Designing a minibinder against an endonuclease/exonuclease/phosphatase domain

The target is an endonuclease/exonuclease/phosphatase domain-containing protein from the Terrabacteria group.

Target sequence: MKLATYNIWNSSRGFPMREAHMIEQLQKIDADICFLQEVSSDALAQKIKESLGYPYGCFESHIGRVIEVEPWKGTEGLAILSRYPIESVEMMEYAQIVTLSMNHKQITCIHVHLPWDSVIAQEQTIIKLIRKVEYIPSDYQLIVGDFNCGESSSVHHFLKGYRSLNHAEVNRYWTDLAEVAQEFLDRKKRPTLDLSHNPRWKHNVVTDISARVDCIFLKDSFPNEYLRLADFQMFGEEIYDSTQLCASDHYGI

Starting binder sequence: MSREEFRELVARQYRELRELKLAAGIEGGSVANEVFMTFRHRWRYAASIGAVELVERYFAIAREVAERYGRGELRPDAELREFARAN

Predicted structure:
Amino acid sequence: MKLATYNIWNSSRGFPMREAHMIEQLQKIDADICFLQEVSSDALAQKIKESLGYPYGCFESHIGRVIEVEPWKGTEGLAILSRYPIESVEMMEYAQIVTLSMNHKQITCIHVHLPWDSVIAQEQTIIKLIRKVEYIPSDYQLIVGDFNCGESSSVHHFLKGYRSLNHAEVNRYWTDLAEVAQEFLDRKKRPTLDLSHNPRWKHNVVTDISARVDCIFLKDSFPNEYLRLADFQMFGEEIYDSTQLCASDHYGI
Amino acid sequence: MSREEFRELVARQYRELRELKLAAGIEGGSVANEVFMTFRHRWRYAASIGAVELVERYFAIAREVAERYGRGELRPDAELREFARAN
Repeated sequence: MKLATYNIWNSSRGFPMREAHMIEQLQKIDADICFLQEVSSDALAQKIKESLGYPYGCFESHIGRVIEVEPWKGTEGLAILSRYPIESVEMMEYAQIVTLSMNHKQITCIHVHLPWDSVIAQEQTIIKLIRKVEYIPSDYQLIVGDFNCGESSSVHHFLKGYRSLNHAEVNRYWTDLAEVAQEFLDRKKRPTLDLSHNPRWKHNVVTDISARVDCIFLKDSFPNEYLRLADFQMFGEEIYDSTQLCASDHYGI
Repeated sequence: MSREEFRELVARQYRELRELKLAAGIEGGSVANEVFMTFRHRWRYAASIGAVELVERYFAIAREVAERYGRGELRPDAELREFARAN
């Protein structure tokens, strides 16, 4: 099973050409399941689904959550494209909880796009999501998406069992797959918001720092058999001549 | 080692790592917990790939930090960080 997560940057910059560019990047990675953030509309989600040939998909809008939006951002949301049947979808603030069936195994995915501008909101959200998943029976559980926070953040430390948040603890530890890839697959951790190479960030402010905010966490599945990570790759780094931009201001993983 | 023997080993070590952390008095948010959890996560992945030698190695490292910490050793943060770097 190959998973991809990609914040596809809901902006008019580089449009209409960036739409074809992001579809090309997703085509090259050829994932079984795609988790997409900042999808401008259900119509775009359907267009991507059809262009890439995914038989299953869902889209949930964030309308009412976004305070300041460009006109098309008023329908912005989260999309999942899948080769496997989607059994359930529950929309929550900043997330979708999705259950998939694969080879007689039930997999719960928390698809996140955490707020960029409030650490308190990030923390409150992750606690709610973890508690929700603890009551969903499934064989394997993942958190996938744009966390808008890095590996030294309170959210990452909480998930990994390094600390509590607001008197809450995870009932089992979550593992950051980028760390596994670096330790066991010789794949260095790299930023997904890349100020040094992604042209979107060219008006550098000297205090801005590249960050790895797009992540996949896997819950400890004991006593079920542990899943093995076969590979871990980053994508979306190509700069397109027609726009002088990458397909997005985030890289995918 | 047989698949069944390996599963029993992992199940035993899973439970022992929980008990070791509690017995050592390692608090959430401490450097001691960061070090212990680093090797606990490595142990878990080693188990996922069936790497018996790595499973045994990372379990032993996690046990050592917990036992030494519980005895009053490895208390300065610098010593804990050096322990982690050395292993």

All structures and effects on binding described here are computed predictions, not laboratory measurements.

Problem: With the starting binder as the template, what do the mutations L9E/Y45Q, in helices 1 and 2, do?

Solution: The variant is predicted to bind worse, and the model cannot place it reliably. Leu9 has no consistent target contact, whereas Tyr45 rests against the target's Val180, Phe184 and Leu229. Taking a ring off that hydrophobic patch is the likelier cause, though the two mutations are not tested separately.

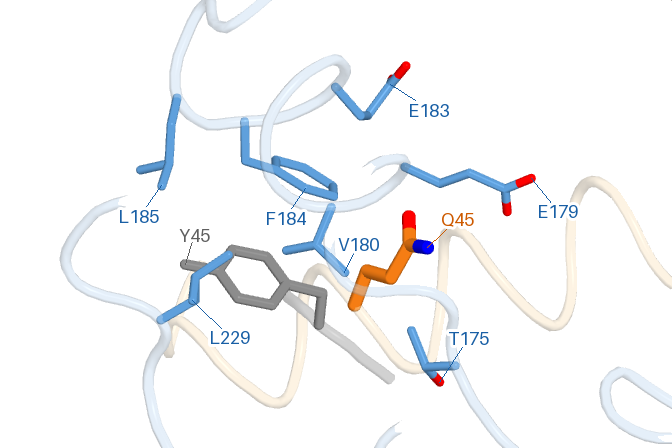
Y45Q near target Val180, Phe184 and Leu229, with the old side chain gray, the new one orange and target residues blue. Each close-up shows one of several predicted models, with close polar atoms joined by dashes; the text goes by what most predictions agree on, which may be fewer bonds.

Problem: How does E34D, which shortens an acidic side chain in helix 2, fare?

Solution: By the model, it is far less likely to bind. Glu34 only grazes the target's His157 and Tyr162, yet with aspartate no dependable binding arrangement emerges. Such light contacts do not explain so large a drop.

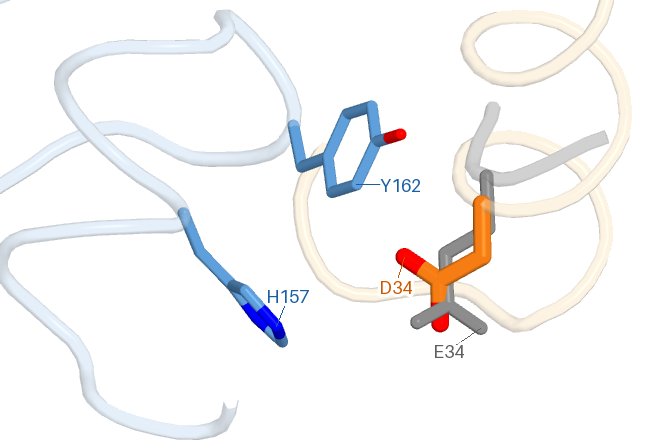
E34D beside target His157 and Tyr162.

Problem: What happens when R40K exchanges one positive residue for another in helix 2?

Solution: Predicted binding is far worse. Arg40 lies against the target's Tyr173 and forms a salt bridge with its Asp220, while the lysine variant has no convincing placement. Charge alone seems insufficient: arginine's longer reach and flat guanidinium group may let it serve both partners.

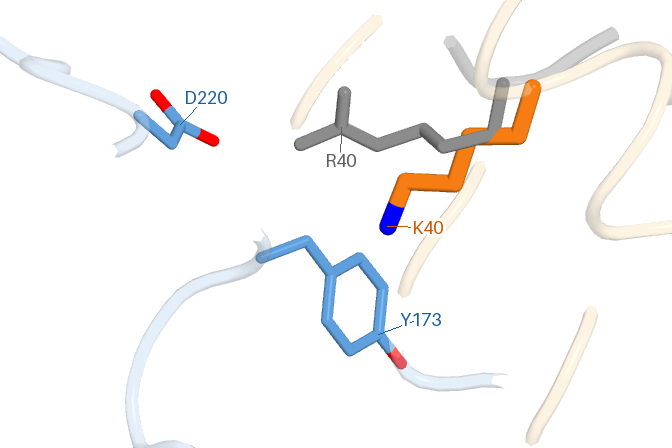
R40K with target Tyr173 and Asp220.

Problem: Does L54V, a smaller hydrophobic residue in helix 3, make a difference?

Solution: The variant is predicted to bind about as well as the template, which stays unchanged. Leu54 just brushes the target's Phe184 and valine makes no lasting contact, so there is probably little to lose.

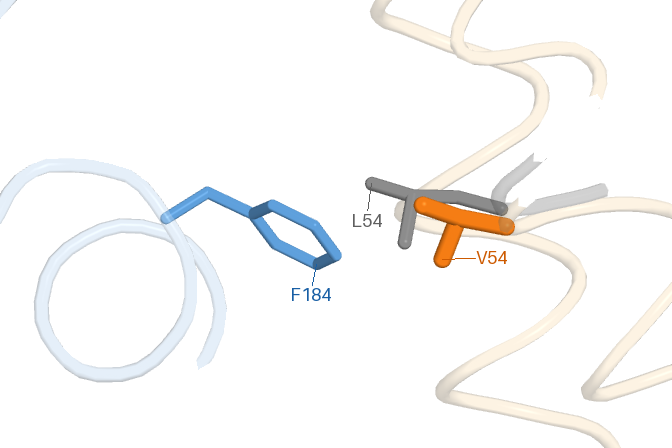
L54V near target Phe184.

Problem: What does an aromatic ring in helix 2, E34F, do?

Solution: The modelled likelihood of binding hardly moves, and Glu34 stays. Phenylalanine turns a glancing contact with the target's Tyr162 into proper packing, and binder His41 also meets that ring, without net benefit. Since the negative charge appears dispensable, the earlier aspartate result may reflect something particular to that residue, such as its weaker preference for helices.

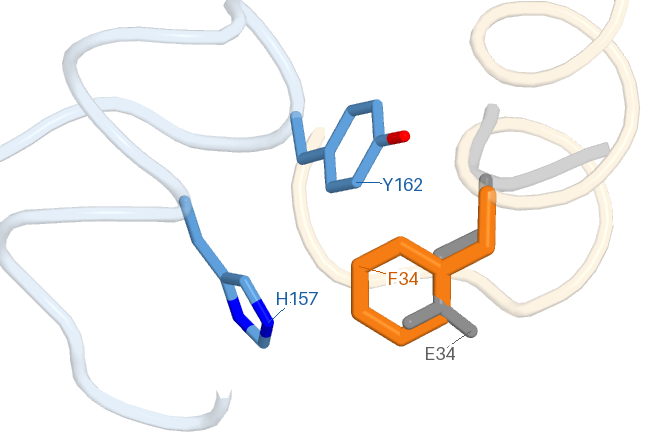
E34F beside target His157 and Tyr162.

Problem: What follows from enlarging a helix 2 ring with Y45W?

Solution: This variant is predicted to bind far worse. Tyrosine fits against the target's Val180, Phe184 and Leu229, but with tryptophan the binder's position becomes uncertain. Together with the glutamine variant, this suggests that shape matters here as well as hydrophobicity.

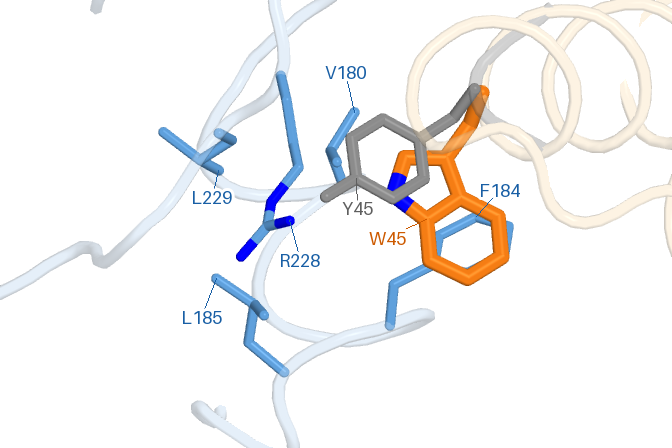
Y45W, laid onto the earlier design's pose, with target Val180, Phe184 and Leu229.

Problem: How does a positive charge in helix 1, Y14R, change things?

Solution: The model rates it more likely to bind, and it becomes the template. Arg14 keeps tyrosine's contact with the target's Phe222 and adds a salt bridge to its Asp220, which plausibly outweighs repulsion from target Arg172 nearby. Binder Arg42 also gains contact with target Phe184.

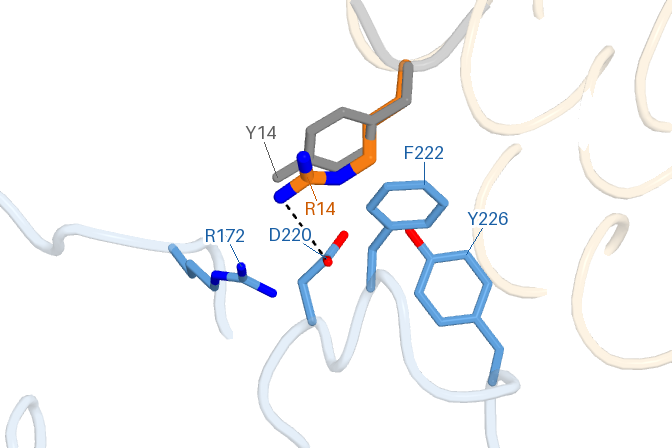
Y14R among target Arg172, Asp220 and Phe222.

Problem: What about S48L, which replaces a small polar residue in helix 2 with a hydrophobic one?

Solution: It is predicted to bind better and is carried forward. Ser48 touches the target's Tyr226; leucine instead reaches its Thr175, Val180 and Leu218 and makes a backbone-to-backbone hydrogen bond with its Leu229. Burying leucine in this largely nonpolar spot probably helps.

Contacts shift elsewhere too. Binder Phe6 and Arg7 engage target Arg228 and Tyr226, respectively. Binder Ala11 and Asn33 lose their packing against target Phe222 and Tyr162, and the binder's Arg14 salt bridge drops out.

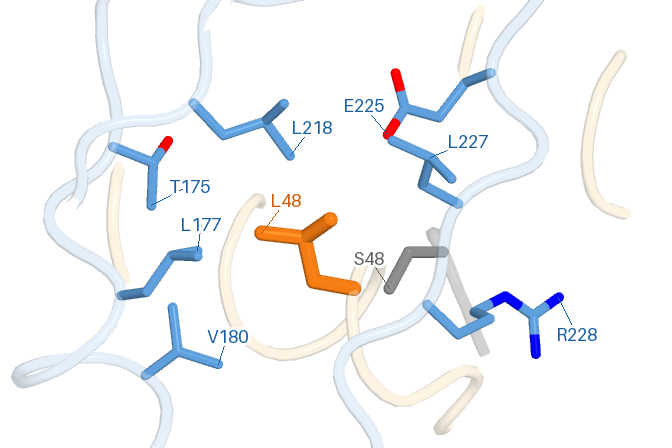
S48L with target Thr175, Val180 and Leu218.

Problem: What is the effect of G28D/L54D, which puts aspartates in a binder loop and in helix 3?

Solution: The pair is predicted to bind better, so both enter the template. Gly28 only skims the target's Tyr162, whereas Asp28 lies against its Arg163 and Ser164, hydrogen bonding to the serine's backbone and side chain. Position 54, by now in contact with target Phe184, keeps that contact as aspartate. Binder Glu34 and Ile49 gain packing against target Tyr162 and Val180, while binder Arg42 loses its salt bridge to target Glu183 and binder Tyr58 leaves Phe184. The loop's new hydrogen bonds are a plausible explanation, but neither mutation can be credited alone.

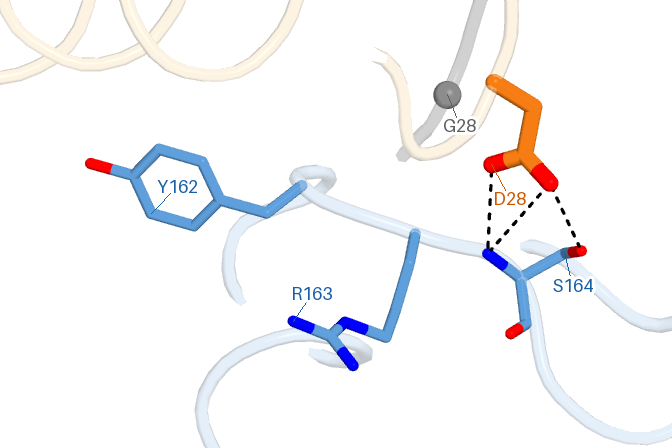
G28D beside target Tyr162, Arg163 and Ser164.

Problem: How does the template respond to A46I, a bulkier side chain in helix 2?

Solution: Binding becomes less likely, by the model, and Ala46 stays. Both residues touch the target's Phe184. With isoleucine, binder Val10, Trp43 and Arg44 all lose contact with target Phe222, although binder Ala11 regains it and binder Tyr58 returns to Phe184. The added bulk may nudge the helices into a poorer overall fit.

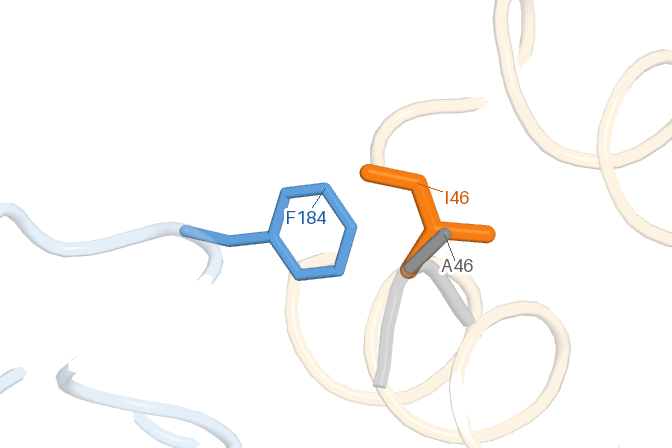
A46I against target Phe184.

Problem: What happens if R14Y now restores the starting residue in helix 1?

Solution: The variant is predicted to bind better and becomes the template. Arg14, which by this stage again bridges to the target's Asp220, sits close to the like charge of target Arg172. Tyrosine hydrogen bonds to Arg172 instead, rests against Asp220 and keeps the contact with target Phe222. The preference at this position has reversed, perhaps because the intervening mutations alter how helix 1 sits.

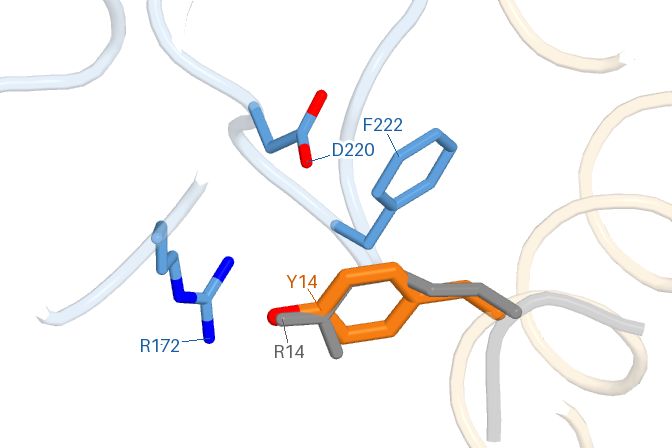
R14Y among target Arg172, Asp220 and Phe222.

Problem: Does adding a hydroxyl to helix 1 with A11S matter?

Solution: Predicted binding is about the same, and the mutation is not kept. Serine retains alanine's contact with the target's Pro223 and adds a hydrogen bond to its backbone. That bond may only repay the cost of taking the hydroxyl out of water.

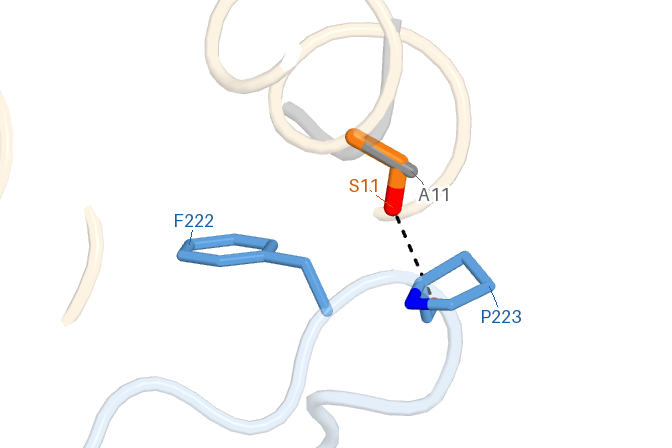
A11S near target Phe222 and Pro223.

Problem: How does R40L, an uncharged replacement in helix 2, compare?

Solution: The model finds it far less likely to bind. Leucine still touches the target's Tyr173 but cannot form the salt bridge with its Asp220. Binder Arg44 gives up its own bridge to target Glu225 and meets target Tyr173 and Thr175, while binder Arg7 loses hydrogen bonds to target Pro223 and Tyr226. With lysine also disfavored, the position seems to need arginine's shape and charge together.

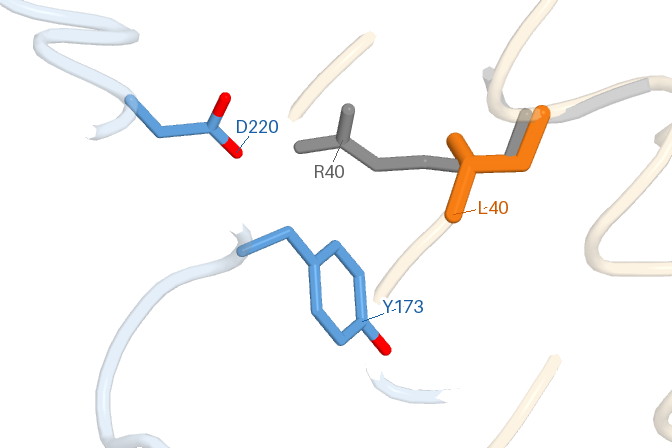
R40L with target Tyr173 and Asp220.

Problem: What does R3V, near the start of helix 1, do?

Solution: It is about as likely to bind as the template, by the model, and Arg3 stays. Arginine has no stable partner on the target. Valine reaches target Tyr226, and binder Arg7 picks up target Asn224, but these contacts apparently add little.

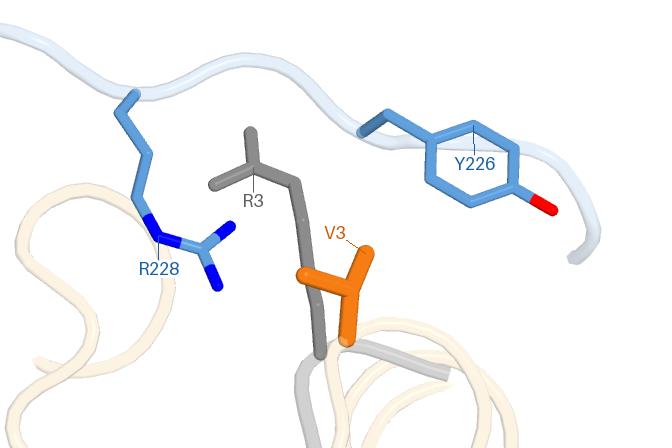
R3V near target Tyr226 and Arg228.

Problem: What comes of V10I, which adds one carbon to a helix 1 side chain?

Solution: Predicted binding is essentially unchanged, so Val10 remains. Both residues lean on the target's Phe222, and the extra carbon finds no new partner.

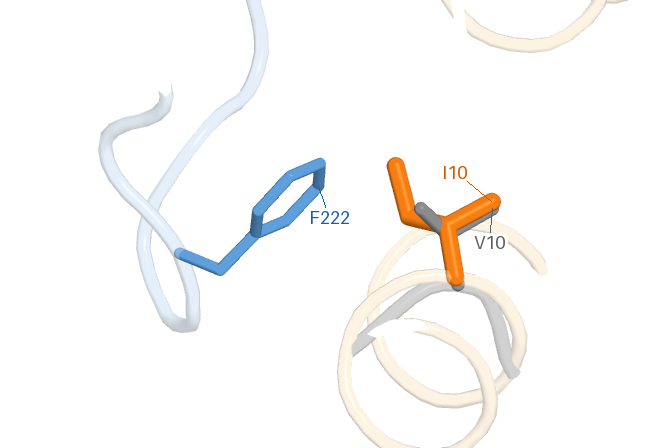
V10I against target Phe222.

The best design overall carries G28D/S48L/L54D, with position 14 back at tyrosine. It is predicted to bind far better than the starting binder, and its interface is modelled with confidence.

Final binder sequence: MSREEFRELVARQYRELRELKLAAGIEDGSVANEVFMTFRHRWRYAALIGAVEDVERYFAIAREVAERYGRGELRPDAELREFARAN

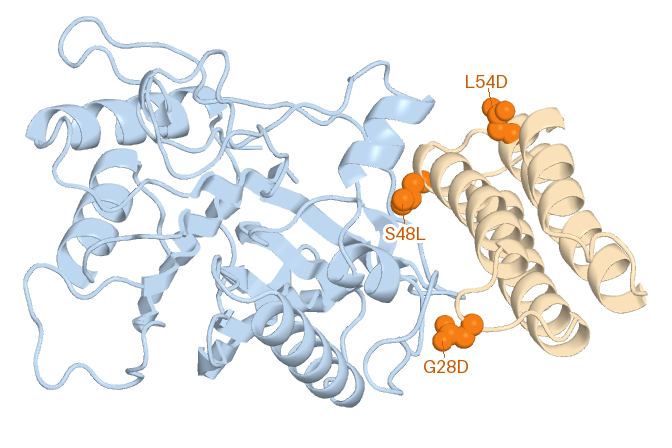
The whole final complex, with the target pale blue, the binder pale orange and side chains that differ from the start as orange spheres.

The predictions favor a binder that covers the target's hydrophobic surface around Val180, Phe184 and Leu218 with well-fitted side chains: tyrosine at 45, leucine at 48 and a small alanine at 46. They strongly favor arginine at 40, spanning target Tyr173 and Asp220. Binder Val10, Tyr14, Trp43 and Arg44 gather around target Phe222, and in this final setting tyrosine is preferred at 14, beside target Arg172. Aspartates at 28 and 54 are favored as a pair, with the first hydrogen bonding to target Ser164.

The same predictions argue against lysine or leucine at 40, tryptophan at 45, isoleucine at 46, aspartate at 34 and the L9E/Y45Q combination. Binder positions 3, 10 and 11 tolerate the replacements tried, as 34 tolerates phenylalanine, but an extra contact alone is no assurance of better predicted binding.